# Interface mutations in a minibinder against a putative rubrerythrin

## The starting interface

The starting design was a helical minibinder of 74 residues, set against a putative rubrerythrin from Oscillospiraceae. All structures and binding effects described here were computed, and none was measured.

Target sequence: MEFANSKTKENLMRAYAGETQARTRYNFAQEKLKQQHYAVSELFRFTADQEKEHAEVFYNHLKEFSGQQVKVCADYPVDLSTDACELLKLAVQHETNEAEDLYPEFARTAREEGFADIARDFENISKIENTHGRRFESFANLMREGRLYKSDKSEVWVCLNCGFIVESDSAPENCPVCGADQGYYIRLCMAEWGARGGCQ

Starting binder sequence: SVEELQEEALAIMKAKREELKAQGLSDVEIAEESFKYAAEMLQNSPNGDREVRGVALSIAFEQYRLREEARAAQ

Predicted starting complex, target first:
Amino acid sequence: MEFANSKTKENLMRAYAGETQARTRYNFAQEKLKQQHYAVSELFRFTADQEKEHAEVFYNHLKEFSGQQVKVCADYPVDLSTDACELLKLAVQHETNEAEDLYPEFARTAREEGFADIARDFENISKIENTHGRRFESFANLMREGRLYKSDKSEVWVCLNCGFIVESDSAPENCPVCGADQGYYIRLCMAEWGARGGCQ
Amino acid sequence: SVEELQEEALAIMKAKREELKAQGLSDVEIAEESFKYAAEMLQNSPNGDREVRGVALSIAFEQYRLREEARAAQ
Repeated sequence: MEFANSKTKENLMRAYAGETQARTRYNFAQEKLKQQHYAVSELFRFTADQEKEHAEVFYNHLKEFSGQQVKVCADYPVDLSTDACELLKLAVQHETNEAEDLYPEFARTAREEGFADIARDFENISKIENTHGRRFESFANLMREGRLYKSDKSEVWVCLNCGFIVESDSAPENCPVCGADQGYYIRLCMAEWGARGGCQ
Repeated sequence: SVEELQEEALAIMKAKREELKAQGLSDVEIAEESFKYAAEMLQNSPNGDREVRGVALSIAFEQYRLREEARAAQ
């Protein structure tokens, strides 16, 4: 009942710490991948920006403890790799755990303790983490299958460096306009994370 | 804002489609030309402005979807 003695207070700090670490892990992935898989690196950057926003939502609930310290003890992943497919698969694993297990449990605890607004935030952010997982999984599956830059049918490909669009069964080895390497190409329909950040 | 950019882009596309209709183009021809126009807008968008580029990508994707619908209805 009282927030200062609640499990929800601890869970908020755990979630804040997890979100800020995920942001940083995804920024590391961005830096490691931008030279060879620029489009995948931008997926990580976009997702990292959203994790920062989630962290702020959770942190703001701790406003009454400003100037104090809140103890947290939890497990956090180590995702050190330079392989794009491995980094994508690890991201899927973490996002799925947050979406299906961790945040739903935190939401349940918050409701039982009487913190409906906090529970709603955990529920809503859990749904967002599910979208992160699905998007990472789509890229992981395509990369594992050798289809990130090649398709069985004609696709619309966009260069994320200059915006040039081609319709082909494969992304160009180099963009014919700006010279950017194949890693800058993505299916137009999969570039929607930036486009759908606008209005509906 | 992103909302303002989206509204401007949608108004531009609406005007372009009306212009093409006034030229007597069929529905599929309008969809084809509209997608080409949206792709050109994306290519001309500033590379370093993620909000502008994101809106341009959204418009290009929507016009691609409309083109595919028009082709299927033909």

The binder's second and third helices lay across a group of target strands and a neighbouring helix. Binder Leu42, Gln43, Leu57 and Tyr64 rested on the strands between target Val156 and Ile165, while binder Phe35, Ala60 and Phe61 gathered around Leu188 of the target helix. Binder Asn47 hydrogen-bonded to the backbone of target Asn161, and binder Arg50 and Arg67 formed salt bridges with target Glu42 and Glu167, respectively.

Each variant carried one mutation and was compared with the incumbent, the best design up to that point.

## Helix 3 and the target strands

A60V, in helix 3, left predicted affinity essentially unchanged. Valine packed against target Leu188 as alanine had, and binder Arg53 gained hydrogen bonds to the backbone of target Asn161 and Cys162. The site apparently tolerated a slightly larger side chain without rewarding it, and the starting design remained the incumbent.

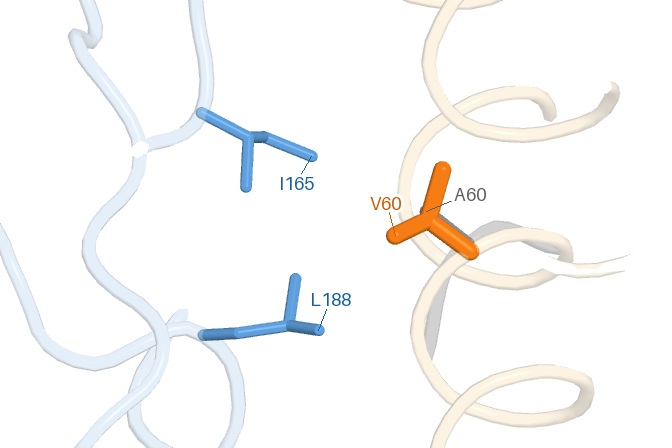
The A60V site with target Ile165 and Leu188, showing the old side chain in gray, the new one in orange and target residues in blue. The close-ups each come from a single predicted structure, whose polar contacts are dashed; the text counts only contacts that most of the models share.

R50K also ranked level with the start and was not kept. Arginine had paired with target Glu42 while lying against the like-charged target Arg45, whereas lysine made no lasting contact. Losing an attraction and a repulsion together may have cancelled out, although small packing changes elsewhere blurred the comparison.

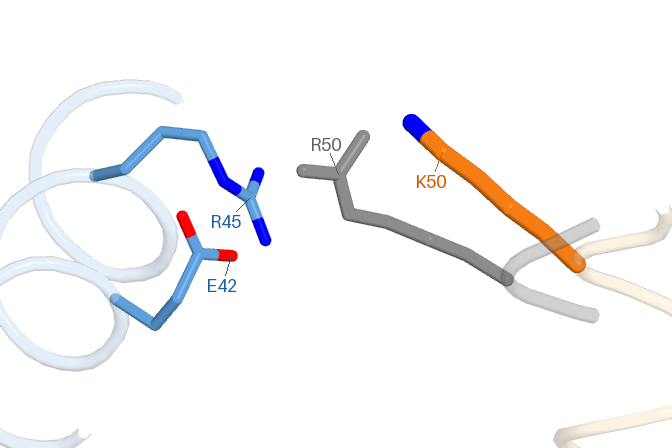
R50K beside target Glu42 and Arg45.

With L42F, in helix 2, computed binding went down, and the mutation was discarded. Leucine had lain against target Gly163 and Ile165, but the variant could not be placed reliably on the target. A rigid ring may have been too bulky for so close an approach to the strand.

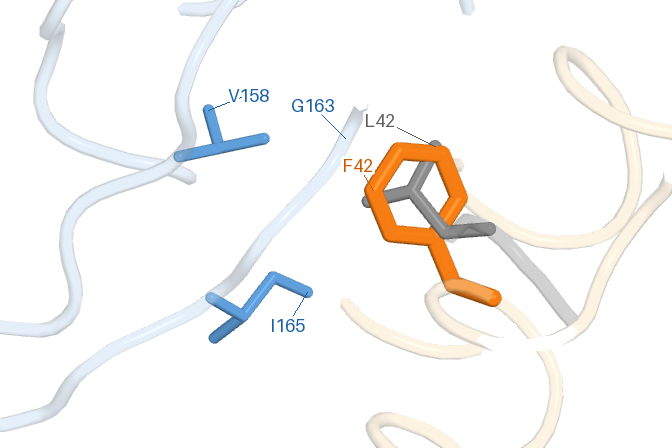
L42F with target Val158, Gly163 and Ile165.

R67Y was expected to hurt binding and was likewise dropped. Arginine had reached from helix 3 to target Glu167, a charge pairing that neutral tyrosine cannot reproduce. No dependable pose emerged, so the lost salt bridge was a plausible but unconfirmed cause.

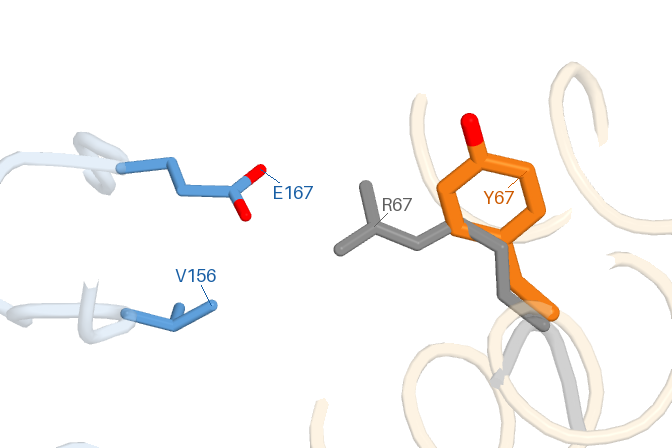
R67Y near target Val156 and Glu167.

Q43R made no appreciable difference to the ranking, and glutamine stayed. It had packed on target Phe164, whereas arginine only grazed target Cys162, Gly163 and Phe164. The longer, charged side chain seemed to find no useful partner there.

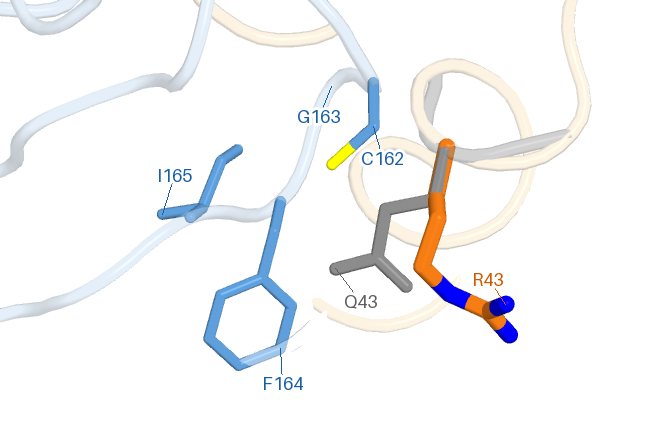
Q43R alongside target Cys162, Gly163, Phe164 and Ile165.

## The target helix and the Leu160 loop

F61V increased predicted affinity and became the incumbent. Phenylalanine in helix 3 had contacted target Leu188 and Cys189. Valine kept Leu188 and reached target Glu192, while binder Tyr64 also settled against Leu188. A compact nonpolar side chain may have let the two helices fit together more closely.

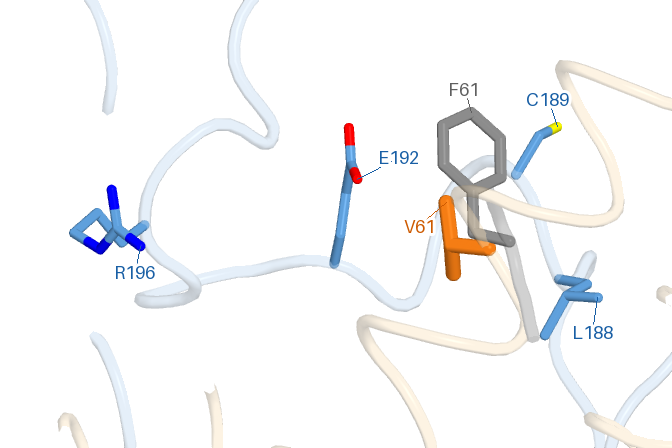
F61V facing target Leu188, Cys189, Glu192 and Arg196.

At the same position, V61T ranked lower than the new incumbent, so valine was retained. Its packing on target Leu188 and Glu192 gave way to an uncertain pose. Threonine has nearly the shape of valine but replaces a methyl group with a hydroxyl, suggesting that the site required nonpolar character as well as modest size.

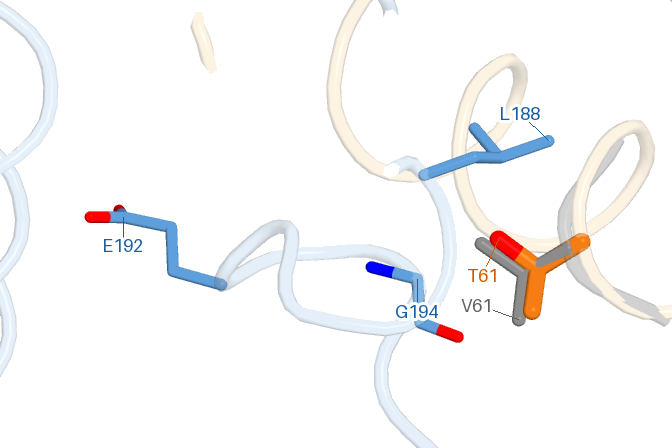
V61T with target Leu188, Glu192 and Gly194.

Computed binding went up with P46W, which was carried forward alongside F61V. Proline, in helix 2, had made no sustained contact with the target. Tryptophan lay along target Leu160, Asn161, Cys162 and Gly163 and hydrogen-bonded to the backbone of Leu160 and Asn161. It probably suited this loop because it offers both a broad surface and a ring NH for exposed carbonyl groups.

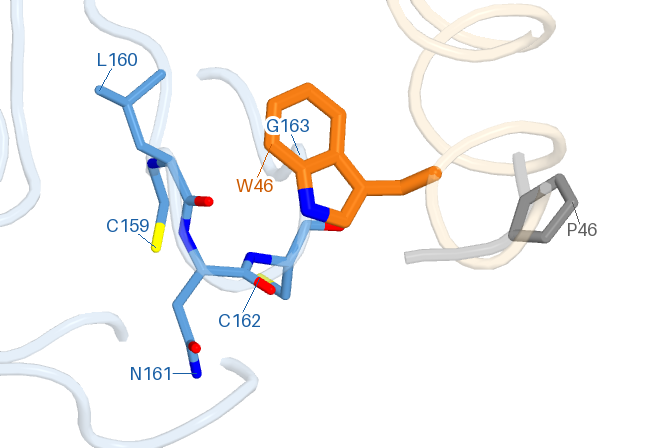
P46W at the target segment from Cys159 to Gly163.

## The flanks of target Leu188 and Arg196

E62Y was neutral by the score and was not adopted. Neither glutamate nor tyrosine at this helix 3 position engaged the target steadily, so the added ring apparently had nothing to cover. Binder Leu42 lost target Ile165 and binder Tyr64 lost target Leu188, without evident cost.

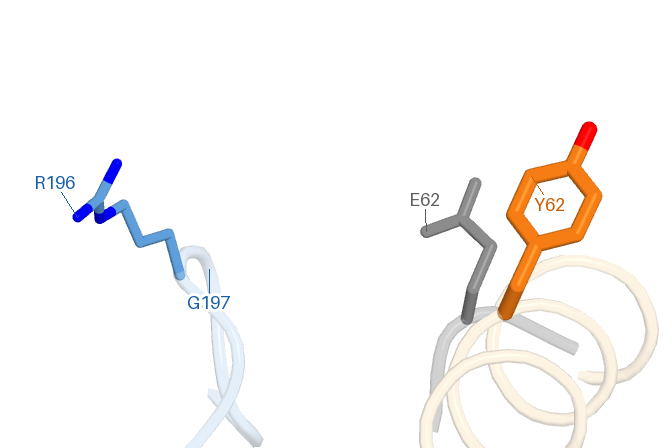
E62Y with target Arg196 and Gly197.

Predicted affinity fell sharply with A60Y, and alanine was kept. In the incumbent it only brushed target Leu188, and the tyrosine variant had no credible placement. Since valine had been tolerated earlier, the likely explanation was a gap wide enough for a small side chain but too narrow for a ring.

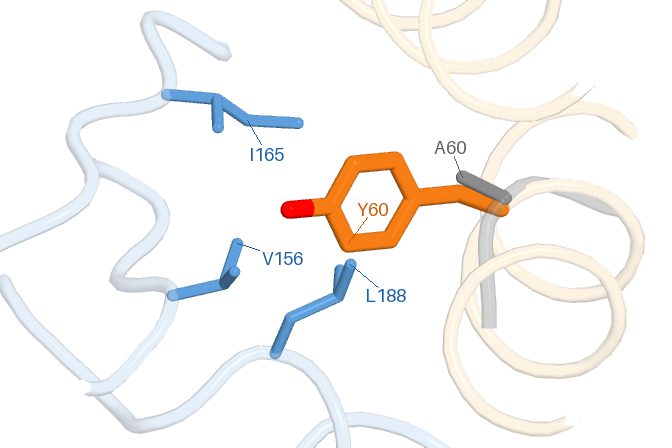
A60Y laid onto the earlier design's pose, with target Val156, Ile165 and Leu188.

R65E neither raised nor lowered computed binding, leaving the incumbent in place. Arginine had skimmed target Gly197 and Gly198. Glutamate formed a salt bridge with target Arg196, and binder Ser58 gained a hydrogen bond to target Glu192. These polar gains may have been offset by the loss of packing between binder Leu42 and target Ile165, and between binder Tyr64 and target Leu188.

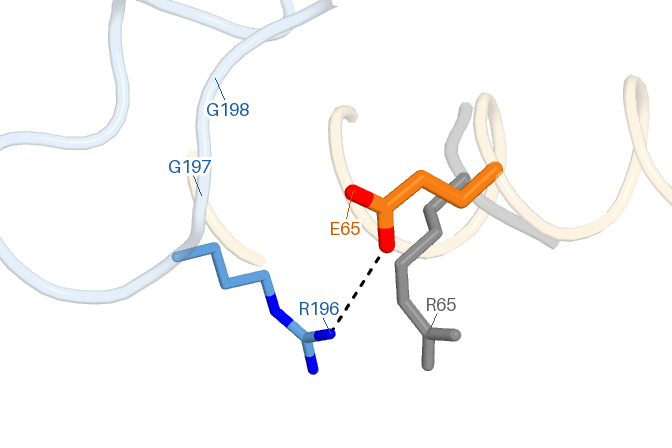
R65E beside target Arg196, Gly197 and Gly198.

F35Y was inferior by the score and was set aside. Phenylalanine in helix 2 had packed on target Val156 and Leu188, but tyrosine made only glancing contact with target Val156 and Ile165. The pose shifted, bringing binder Trp46 onto target Val158 and taking binder Tyr64 off Leu188. The added hydroxyl was probably hard to accommodate among nonpolar side chains.

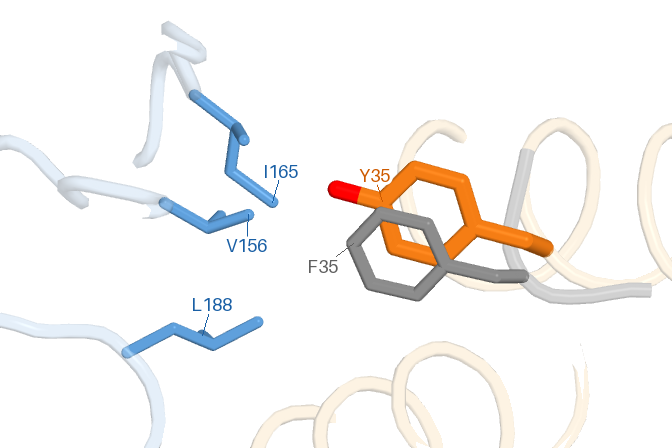
F35Y among target Val156, Ile165 and Leu188.

## Between the target's strand and helix

L57W ranked higher and became the incumbent. Leucine in helix 3 had by then been packing only on target Ala191. Tryptophan spanned target Val158, Leu160, Leu188, Ala191, Glu192 and Ala195 and hydrogen-bonded to the Leu188 backbone, apparently filling a hollow that leucine had left open. Binder Gln43 also gained a hydrogen bond to the backbone of target Ile165, and binder Arg50 no longer lay close to target Arg45, though binder Val61 lost target Glu192.

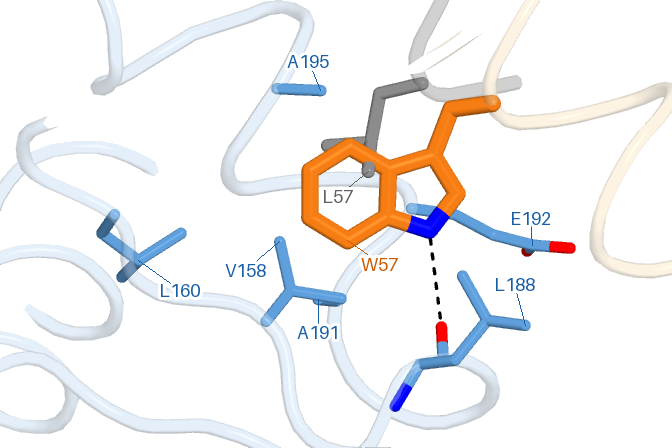
L57W with target Val158, Leu160, Leu188, Ala191, Glu192 and Ala195.

Next door, S58N left the ranking about where it was and was not retained. Serine had scarcely reached target Arg196, whereas asparagine packed on target Ala195 and hydrogen-bonded to the target backbone from Gly194 to Arg196. The new contacts did not explain the flat result, unless they merely replaced bonds to water.

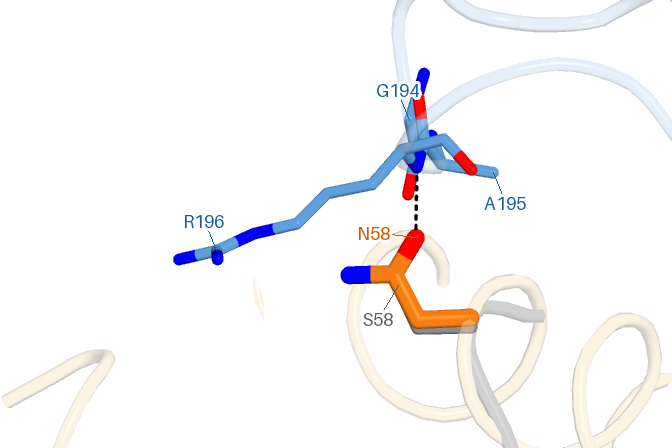
S58N next to target Gly194, Ala195 and Arg196.

W57F was expected to hurt binding severely, so tryptophan stayed. Phenylalanine kept target Leu188, Ala191 and Glu192 but lost Val158, Leu160, Ala195 and the backbone hydrogen bond. Binder Leu42 and Gln43 also gave up their packing and hydrogen bond, respectively, with target Ile165. With leucine inferior too, the site seemed to reward the reach and ring NH of tryptophan, which these variants could not separate.

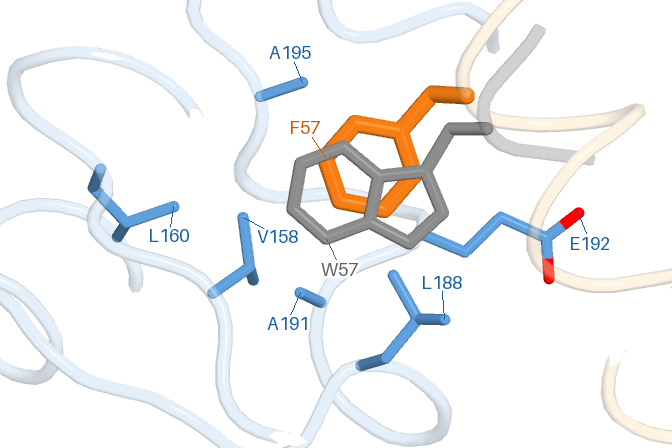
W57F with target Val158, Leu160, Leu188, Ala191, Glu192 and Ala195.

## What the target asked of a binder

The best design combined F61V, P46W and L57W. It ranked far higher than the start, and its interface was predicted with confidence.

Final binder sequence: SVEELQEEALAIMKAKREELKAQGLSDVEIAEESFKYAAEMLQNSWNGDREVRGVAWSIAVEQYRLREEARAAQ

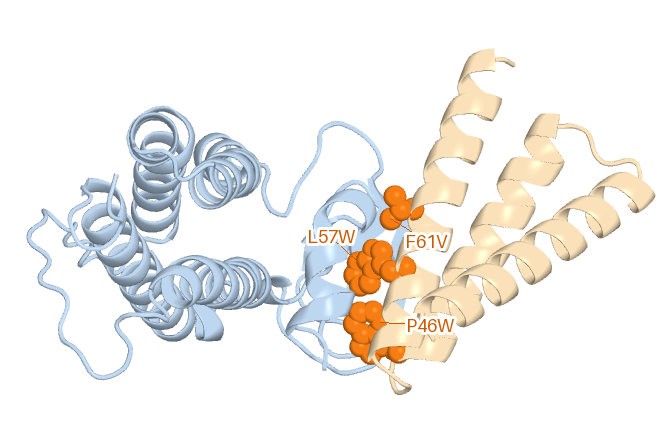
The final complex, with the target in pale blue, the binder in pale orange and side chains that differ from the start as orange spheres.

The predictions favored tryptophan at binder positions 46 and 57, one covering the target's Leu160 loop and the other bridging strand and helix, each with a hydrogen bond to target backbone. Around target Leu188 they favored nonpolar packing, with phenylalanine at binder position 35, a small residue at 60 and valine at 61, accompanied by Tyr64. Along the strands, they supported keeping binder Leu42 against target Ile165 and binder Arg67 opposite target Glu167.

They disfavored rings at binder positions 42, 60 and 61, added hydroxyls at 35 and 61, and the smaller side chains tried at 57. The mutations tested at 43, 50, 58, 62 and 65 brought no predicted gain, even where they added salt bridges or hydrogen bonds.